# Side-chain requirements of an antibody Fv against a Nocardioides LuxR family regulator

A protein surface that mixes acidic, basic and nonpolar side chains poses a particular chemical problem. A binder must compensate for the water it strips from charged groups of either sign, while also fitting closely against the hydrocarbon between them. The site examined here, a largely helical surface of a LuxR family transcriptional regulator from Nocardioides, was of this kind, with arginines, glutamates and leucines lying close together.

Target sequence: MTLAISEPRAHLPVRRLDRLSRRELEVLELIAEGFSNAAIAAELYVAGKTVETVCSNIFRKLELHPSDHVNRRVLAVLVLLRETAS

Starting antibody Fv: VH: EVQLVESGGGLVQPGRSLRLSCTASGFTPGINIISWVRQAPGKGLEWVAEIIIVRGKKYTEYAESVKGRFTISRDDSKSIVYLQMNSLRTEDTALYYCTRLTLRRARNPEEKDQAGMVWGKGTTVTVSS VL: DIQMTQSPSSVSASVGDRVTITCRASQSVGIDLNWYQQKPGKAPKLLIYAASNLQSGVPSRFSGSGSGTDFTLTISSLQPEDFASYFCQQSDRSPMTFGGGTKVEME

Predicted starting complex, target first:
Amino acid sequence: MTLAISEPRAHLPVRRLDRLSRRELEVLELIAEGFSNAAIAAELYVAGKTVETVCSNIFRKLELHPSDHVNRRVLAVLVLLRETAS
Amino acid sequence: EVQLVESGGGLVQPGRSLRLSCTASGFTPGINIISWVRQAPGKGLEWVAEIIIVRGKKYTEYAESVKGRFTISRDDSKSIVYLQMNSLRTEDTALYYCTRLTLRRARNPEEKDQAGMVWGKGTTVTVSS
Amino acid sequence: DIQMTQSPSSVSASVGDRVTITCRASQSVGIDLNWYQQKPGKAPKLLIYAASNLQSGVPSRFSGSGSGTDFTLTISSLQPEDFASYFCQQSDRSPMTFGGGTKVEME
């Protein structure tokens, strides 16, 4: 991770969070704060189904595949924390 | 008070520099996106630059027409976002708005108009000989 | 970049008319579509955010609908203060992009 994040993004390593839309990033932030999908829906004025779809898109874009060995919500939060660490 | 206040506009010659300031208070929880959007006389709105703040980390993006000439930055201690505009051209002449985008509802009743996108009143930049 | 195509470019209408404005995105923006009113010499005023949410203080005659690529702003009964320009804006991703606008003017 470079220290000069204000540089043009064409010269930086591709970060996984850069793949997310603004809504997807906001939903991931809420997940990291411990919100349920119902609480996320209420906070953002969206239907619960919309939250489910956004979560699926987050996992797909972060390349977090379904597995009975891992929790994708936890892994997504770890990506957020790692890539936004100061 | 939930208000974005721009300053620093003026008349400058081509090739010169100008720095715009945007004082932004009342940030909501979550992701806050501060942008500069300009509107040339009689024209539509054009996004210029943005700074995204995620958990204290800053990310910037620029319109192709201003890359390499304009720099957006934030002074965290003063809640001020700057747009440094170098090598100005006549086509940069516009009313420059500071905007803030959030997705979360403001929890303070005095800030309930903070949801979605908030616009400042704008500051005029005129680039001419 | 996501292109926002807005139609019509202008509407001649009378007080009391129902006015419908559409906005089409070149790619899905989910529900991340805002509607603004702008009067000459003034900053844009937010009317609708996240496709259908009415901003505080905006009269209920304004409504928004749609998701994905097709969005509609409706003014159910036009009032004298509603003669203005209206535009959509996607906030799904960078760069944010704006529709070309619709001028609503008195017939």

All structures and binding changes reflected a computational model's assessment of each variant, and none was measured. Binder residues are marked HC (heavy chain) or LC (light chain) and numbered sequentially along each chain, not by an antibody convention. Each mutant was made from, and compared with, the best design up to that point, termed the reference. The starting Fv served as the first reference.

## The heavy-chain loops and CDR-L1

The edit HC R104P replaced an arginine in CDR-H3 that lay against target E26, L30 and E43 and formed salt bridges with target E26 and E33. For this mutant, the predicted binding affinity declined, and the reference was retained. The model could not place the mutant on the target with confidence, so its contacts were unknown. Proline has neither the charge nor the reach of arginine and also restricts the backbone. Loss of charge pairing with the glutamates was a likely cause, although a change in loop shape could have contributed.

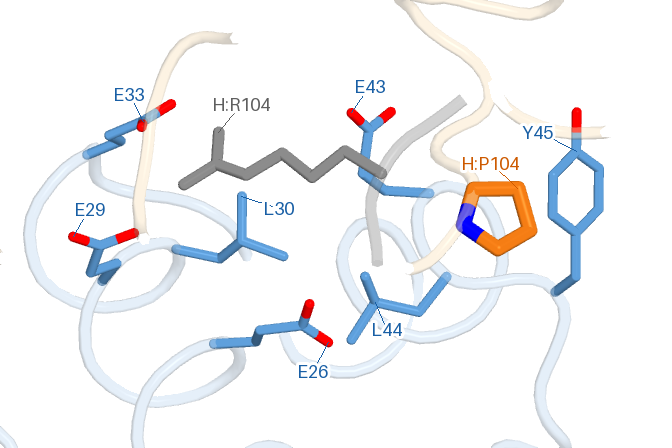
HC R104P, with the old side chain in gray, the new one in orange and target residues, including E26, L30, E33 and E43, in blue. Throughout, dashed lines are the polar contacts of just the one model drawn; the text goes by what most predictions agree on, which may be fewer bonds.

In CDR-H2, HC V54I added a carbon to a valine that rested on target T84. In the model, this edit appeared to leave the Fv about as good at binding the target as before, and it was not carried forward. The isoleucine kept the contact with target T84 and also reached target L25, while HC K57 no longer sat near the like-charged target R15. Both changes looked chemically favorable, but they were apparently too minor to matter.

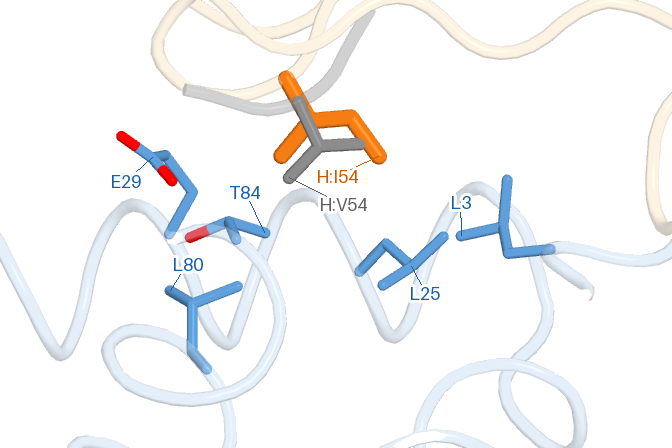
HC V54I beside target L25, E29, L80 and T84.

HC K58A, in the same loop, shortened a lysine that had no consistent contact with the target. When this edit was made, computed binding stayed about level, and the lysine was kept. The alanine likewise made no persistent contact, suggesting that this side chain contributed little to recognition. The close approach of HC K57 to target R15 again disappeared without evident benefit.

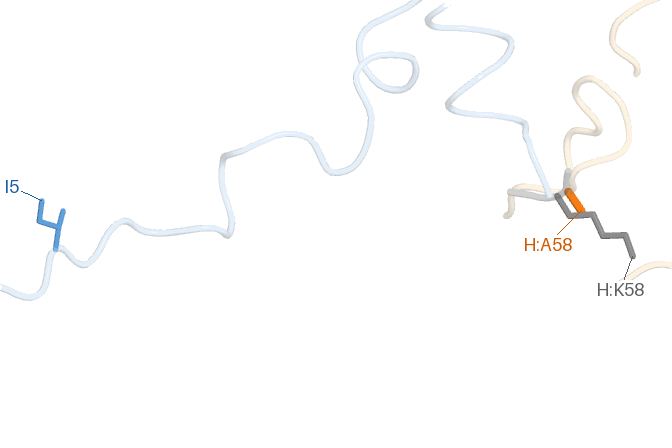
HC K58A shown with target I5.

HC R55Y placed an aromatic ring at a CDR-H2 position where arginine had extended across target E29, L80, L81 and T84. Against the target, the edit made for a worse predicted binder and was set aside. No reliable bound arrangement emerged. The flexible arginine plausibly suited this mixed patch by laying its methylene groups against the leucines while bringing positive charge near the glutamate, a combination that a rigid, neutral tyrosine could not offer.

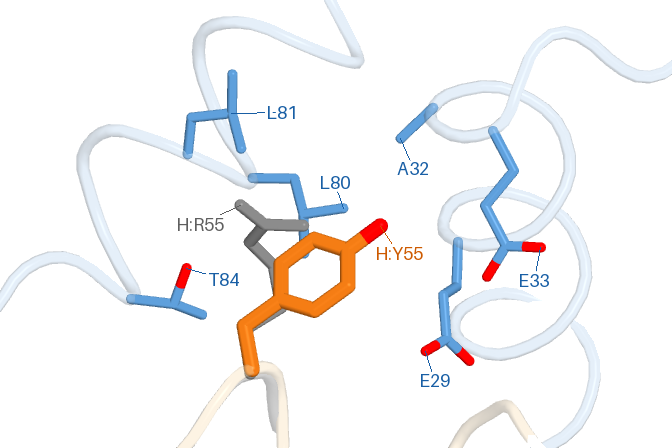
HC R55Y among target E29, L80, L81 and T84.

LC I31T was examined in CDR-L1, where the isoleucine contacted target R23 and V46. Predicted binding was diminished by the edit, so the starting Fv remained the reference. The geometry of the mutant complex was uncertain. Threonine retains the branching of isoleucine but is smaller and polar, and it probably offered less nonpolar surface to the target valine and the aliphatic stem of the arginine.

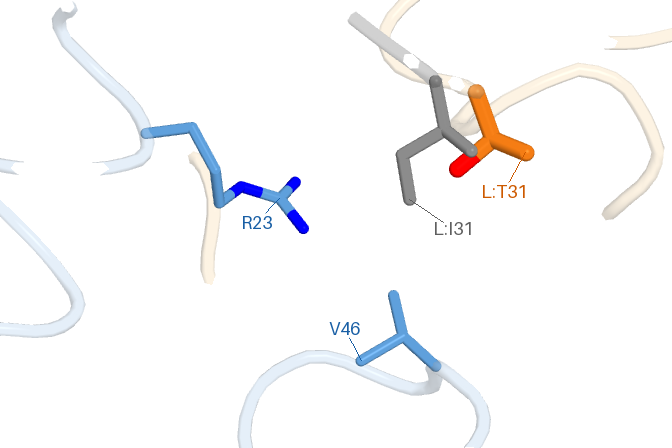
LC I31T beside target R23 and V46.

## CDR-H3 and the light chain around target R22 and R23

HC L103F exchanged a CDR-H3 leucine, which lay against target R23 and E26, for phenylalanine. The predicted affinity of this mutant improved greatly, and it became the reference. The phenylalanine preserved the leucine's contacts and additionally reached target R22. Its broad, flat ring probably filled the space beside the target arginines more completely. Aromatic faces can also interact favorably with guanidinium groups, although the contacts alone did not establish such a geometry.

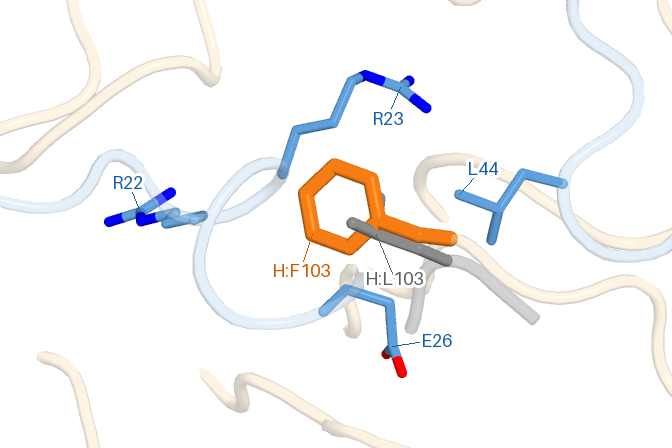
HC L103F with target R22, R23, E26 and L44.

HC F103V substituted valine for the ring that now contacted target R22, R23 and E26. In the model, the edit appeared to leave the Fv far worse at binding the target, and phenylalanine was retained. The mutant had no dependable binding orientation. Valine is nonpolar but short and branched next to the backbone, so the result suggested that hydrophobicity was insufficient here without the size to span these residues.

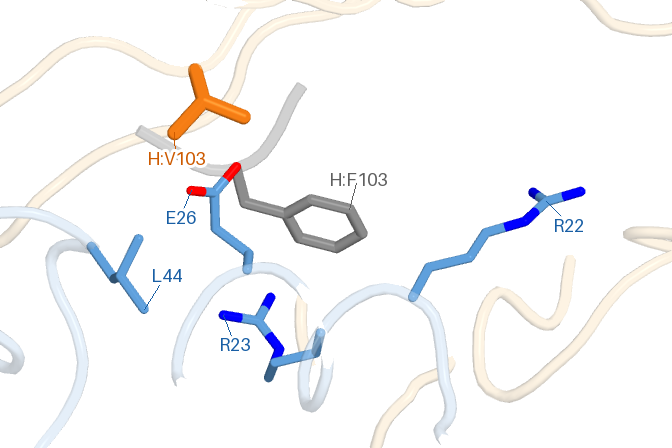
HC F103V superimposed on the reference pose, with target R22, R23, E26 and L44.

In CDR-L3, LC S91V altered a serine that only grazed target R22. With this edit in place, computed binding went up, and the mutant, which also carried HC L103F, became the reference. The valine's contact with target R22 was just as marginal, so direct contacts did not explain the gain. Better packing within the Fv or a steadier loop was possible, but neither was demonstrated.

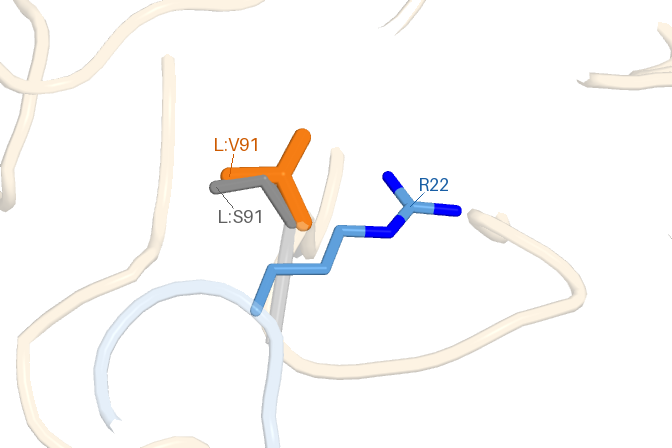
LC S91V shown with target R22.

HC F103Q introduced a neutral amide in place of the CDR-H3 ring that lay against target R22, R23 and E26. The edit made for a much poorer predicted binder against this target and was not kept. The model did not settle on a trustworthy complex. Glutamine reaches farther than valine and can hydrogen bond to charged groups, but these properties apparently could not replace a broad nonpolar face.

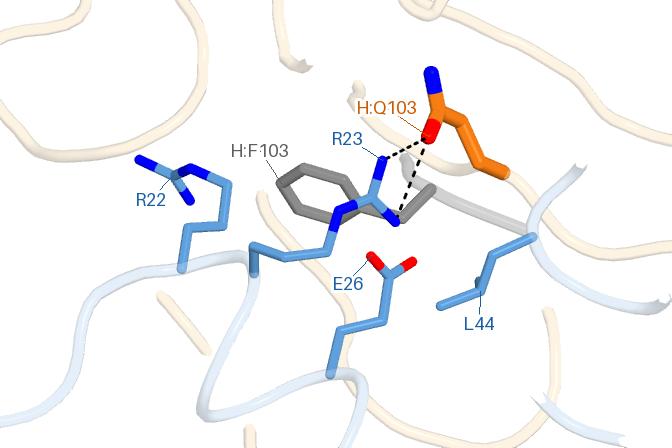
HC F103Q beside target R22, R23, E26 and L44.

LC D32Y was examined at a CDR-L1 aspartate that lay against target R23 and formed a salt bridge with it. Modelled binding was sharply diminished, and the reference stood. No contacts could be assigned to the tyrosine with confidence. The edit removed the negative charge paired with target R23 and introduced a much larger side chain, and either change could have disrupted the fit.

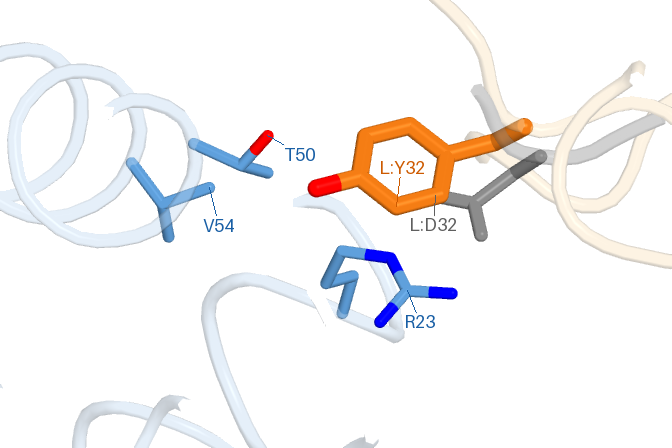
LC D32Y superimposed on the reference pose, with target R23, T50 and V54.

HC F103R put a long, basic side chain where phenylalanine contacted target R22, R23 and E26. For this mutant, the predicted affinity declined steeply, and the edit was discarded. Its placement on the target was unresolved. An arginine could in principle have paired with target E26, but it would also have brought positive charge next to target R22 and R23. Together with the leucine, valine and glutamine variants, this pointed to a preference for a large, uncharged, aromatic side chain.

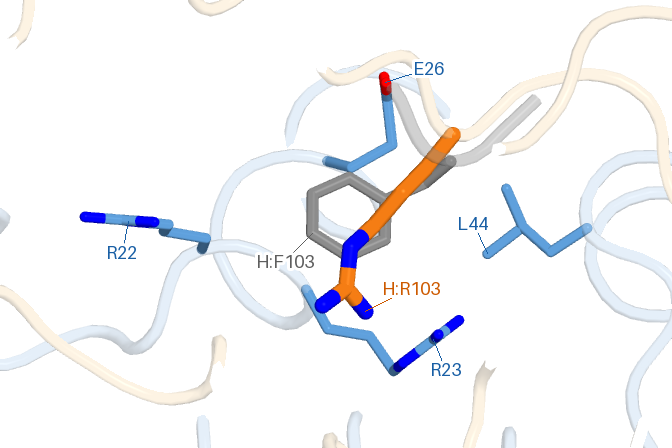
HC F103R overlaid on the reference pose, with target R22, R23, E26 and L44.

LC D92Y replaced a CDR-L3 aspartate whose backbone was hydrogen bonded to the backbone of target R22. In the model, the edit appeared to leave the Fv better at binding the target, and it joined HC L103F and LC S91V in the reference. The backbone hydrogen bond persisted, while the tyrosine rested against target S21 and hydrogen bonded to target K61. The gain probably arose because a position that had engaged the target through its main chain now used its side chain as well.

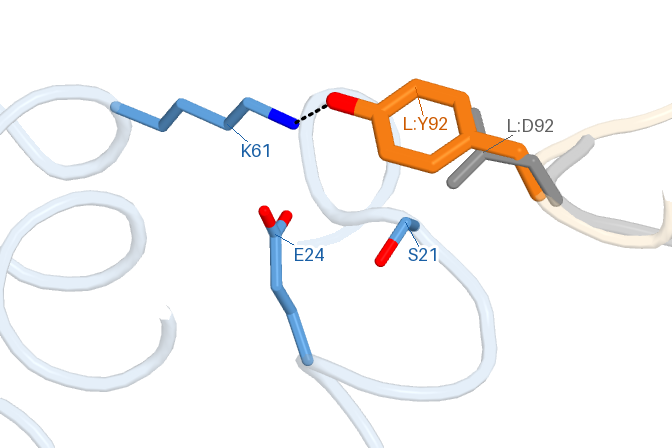
LC D92Y with target S21, E24 and K61.

LC D32Y was then made in this updated reference, exchanging the CDR-L1 aspartate that was paired with target R23 for tyrosine. Computed binding went down markedly, and the aspartate was kept. Once more, the model gave no reliable complex. The contrast with LC D92Y suggested that the effect of an aspartate-to-tyrosine edit depended on the role of the original residue: a backbone hydrogen bond could survive the exchange, whereas a salt bridge could not.

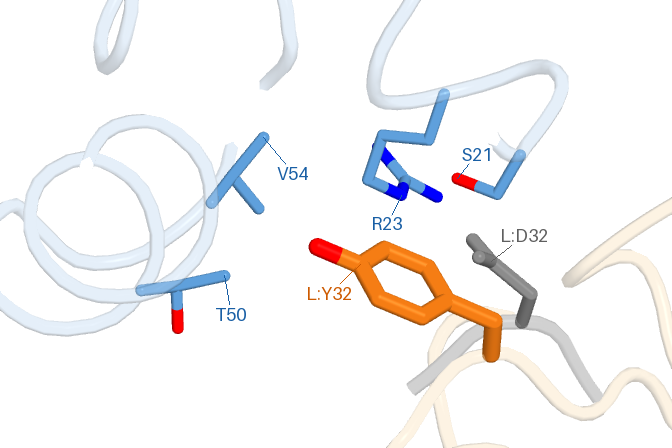
LC D32Y overlaid on the reference pose, with target S21, R23, T50 and V54.

## CDR-H2 and CDR-H1

HC Y59F removed the hydroxyl from a CDR-H2 tyrosine. This residue had hydrogen bonded to the backbone of target E83 in the starting Fv, but in the current reference it lay against target R15. The edit made for an essentially unchanged predicted binder and was not adopted. The phenylalanine maintained the contact with target R15 and also touched target T84, suggesting that the hydroxyl was dispensable in this background.

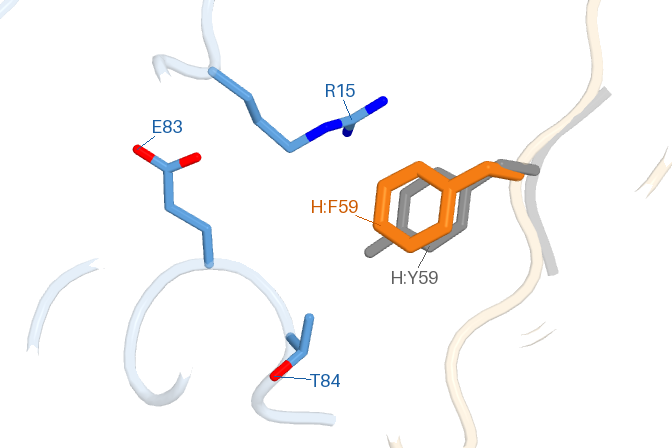
HC Y59F beside target R15, E83 and T84.

HC G30P was examined in CDR-H1, where the glycine made only glancing contact with target E26. Predicted binding was greatly diminished by the edit, and the reference was unchanged. The mutant could not be positioned reliably, and so slight a contact did not by itself explain the loss. Glycine permits backbone conformations that proline cannot adopt. The edit may therefore have distorted the loop and displaced the adjacent HC I31, whose backbone hydrogen bonded to target E26.

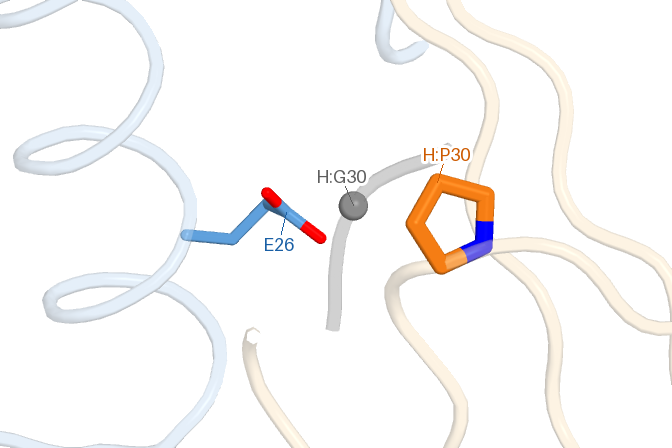
HC G30P superimposed on the reference pose, with target E26.

## The interface as a whole

The best design in the series combined HC L103F with LC S91V/D92Y. It was predicted to bind far better than the starting Fv, and its interface was modelled with confidence.

Final antibody Fv: VH: EVQLVESGGGLVQPGRSLRLSCTASGFTPGINIISWVRQAPGKGLEWVAEIIIVRGKKYTEYAESVKGRFTISRDDSKSIVYLQMNSLRTEDTALYYCTRLTFRRARNPEEKDQAGMVWGKGTTVTVSS VL: DIQMTQSPSSVSASVGDRVTITCRASQSVGIDLNWYQQKPGKAPKLLIYAASNLQSGVPSRFSGSGSGTDFTLTISSLQPEDFASYFCQQVYRSPMTFGGGTKVEME

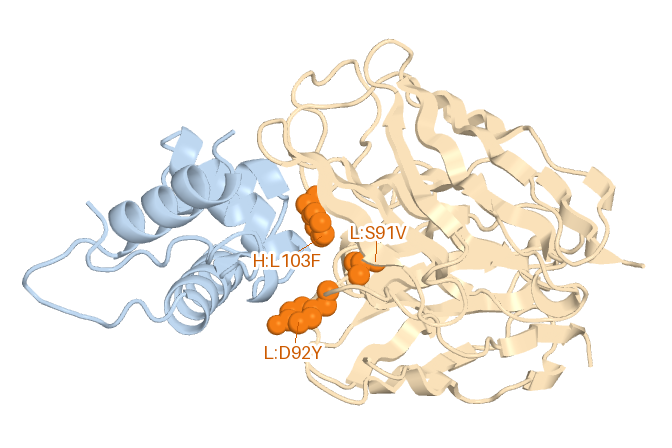
The whole final complex, with the target in pale blue, the binder in pale orange and the side chains that differ from the start as orange spheres.

The predictions favored a binder that met target R22, R23 and E26 with both complementary charge and close nonpolar packing. Phenylalanine at HC 103 contacted this whole cluster and was preferred to the aliphatic, polar and basic alternatives tried. Around it, the model favored aspartate at LC 32 opposite target R23, and arginine at HC 104 opposite target E26 and E33. HC E50 and HC R107 formed further salt bridges, with target R22 and E43 respectively, although neither was varied.

Beyond these charge pairs, the predictions favored a long, basic side chain at HC 55, nonpolar isoleucine at LC 31, and tyrosine at LC 92, where it could reach target S21 and K61. Valine was preferred to serine at LC 91 for reasons that the contacts did not reveal. HC 54, 58 and 59 each tolerated the edit tried, without a clear gain. The changes to avoid, according to the model, were giving up the ring at HC 103, replacing the charged residues at LC 32, HC 55 or HC 104, making LC 31 smaller and polar, and substituting proline for the flexible glycine at HC 30.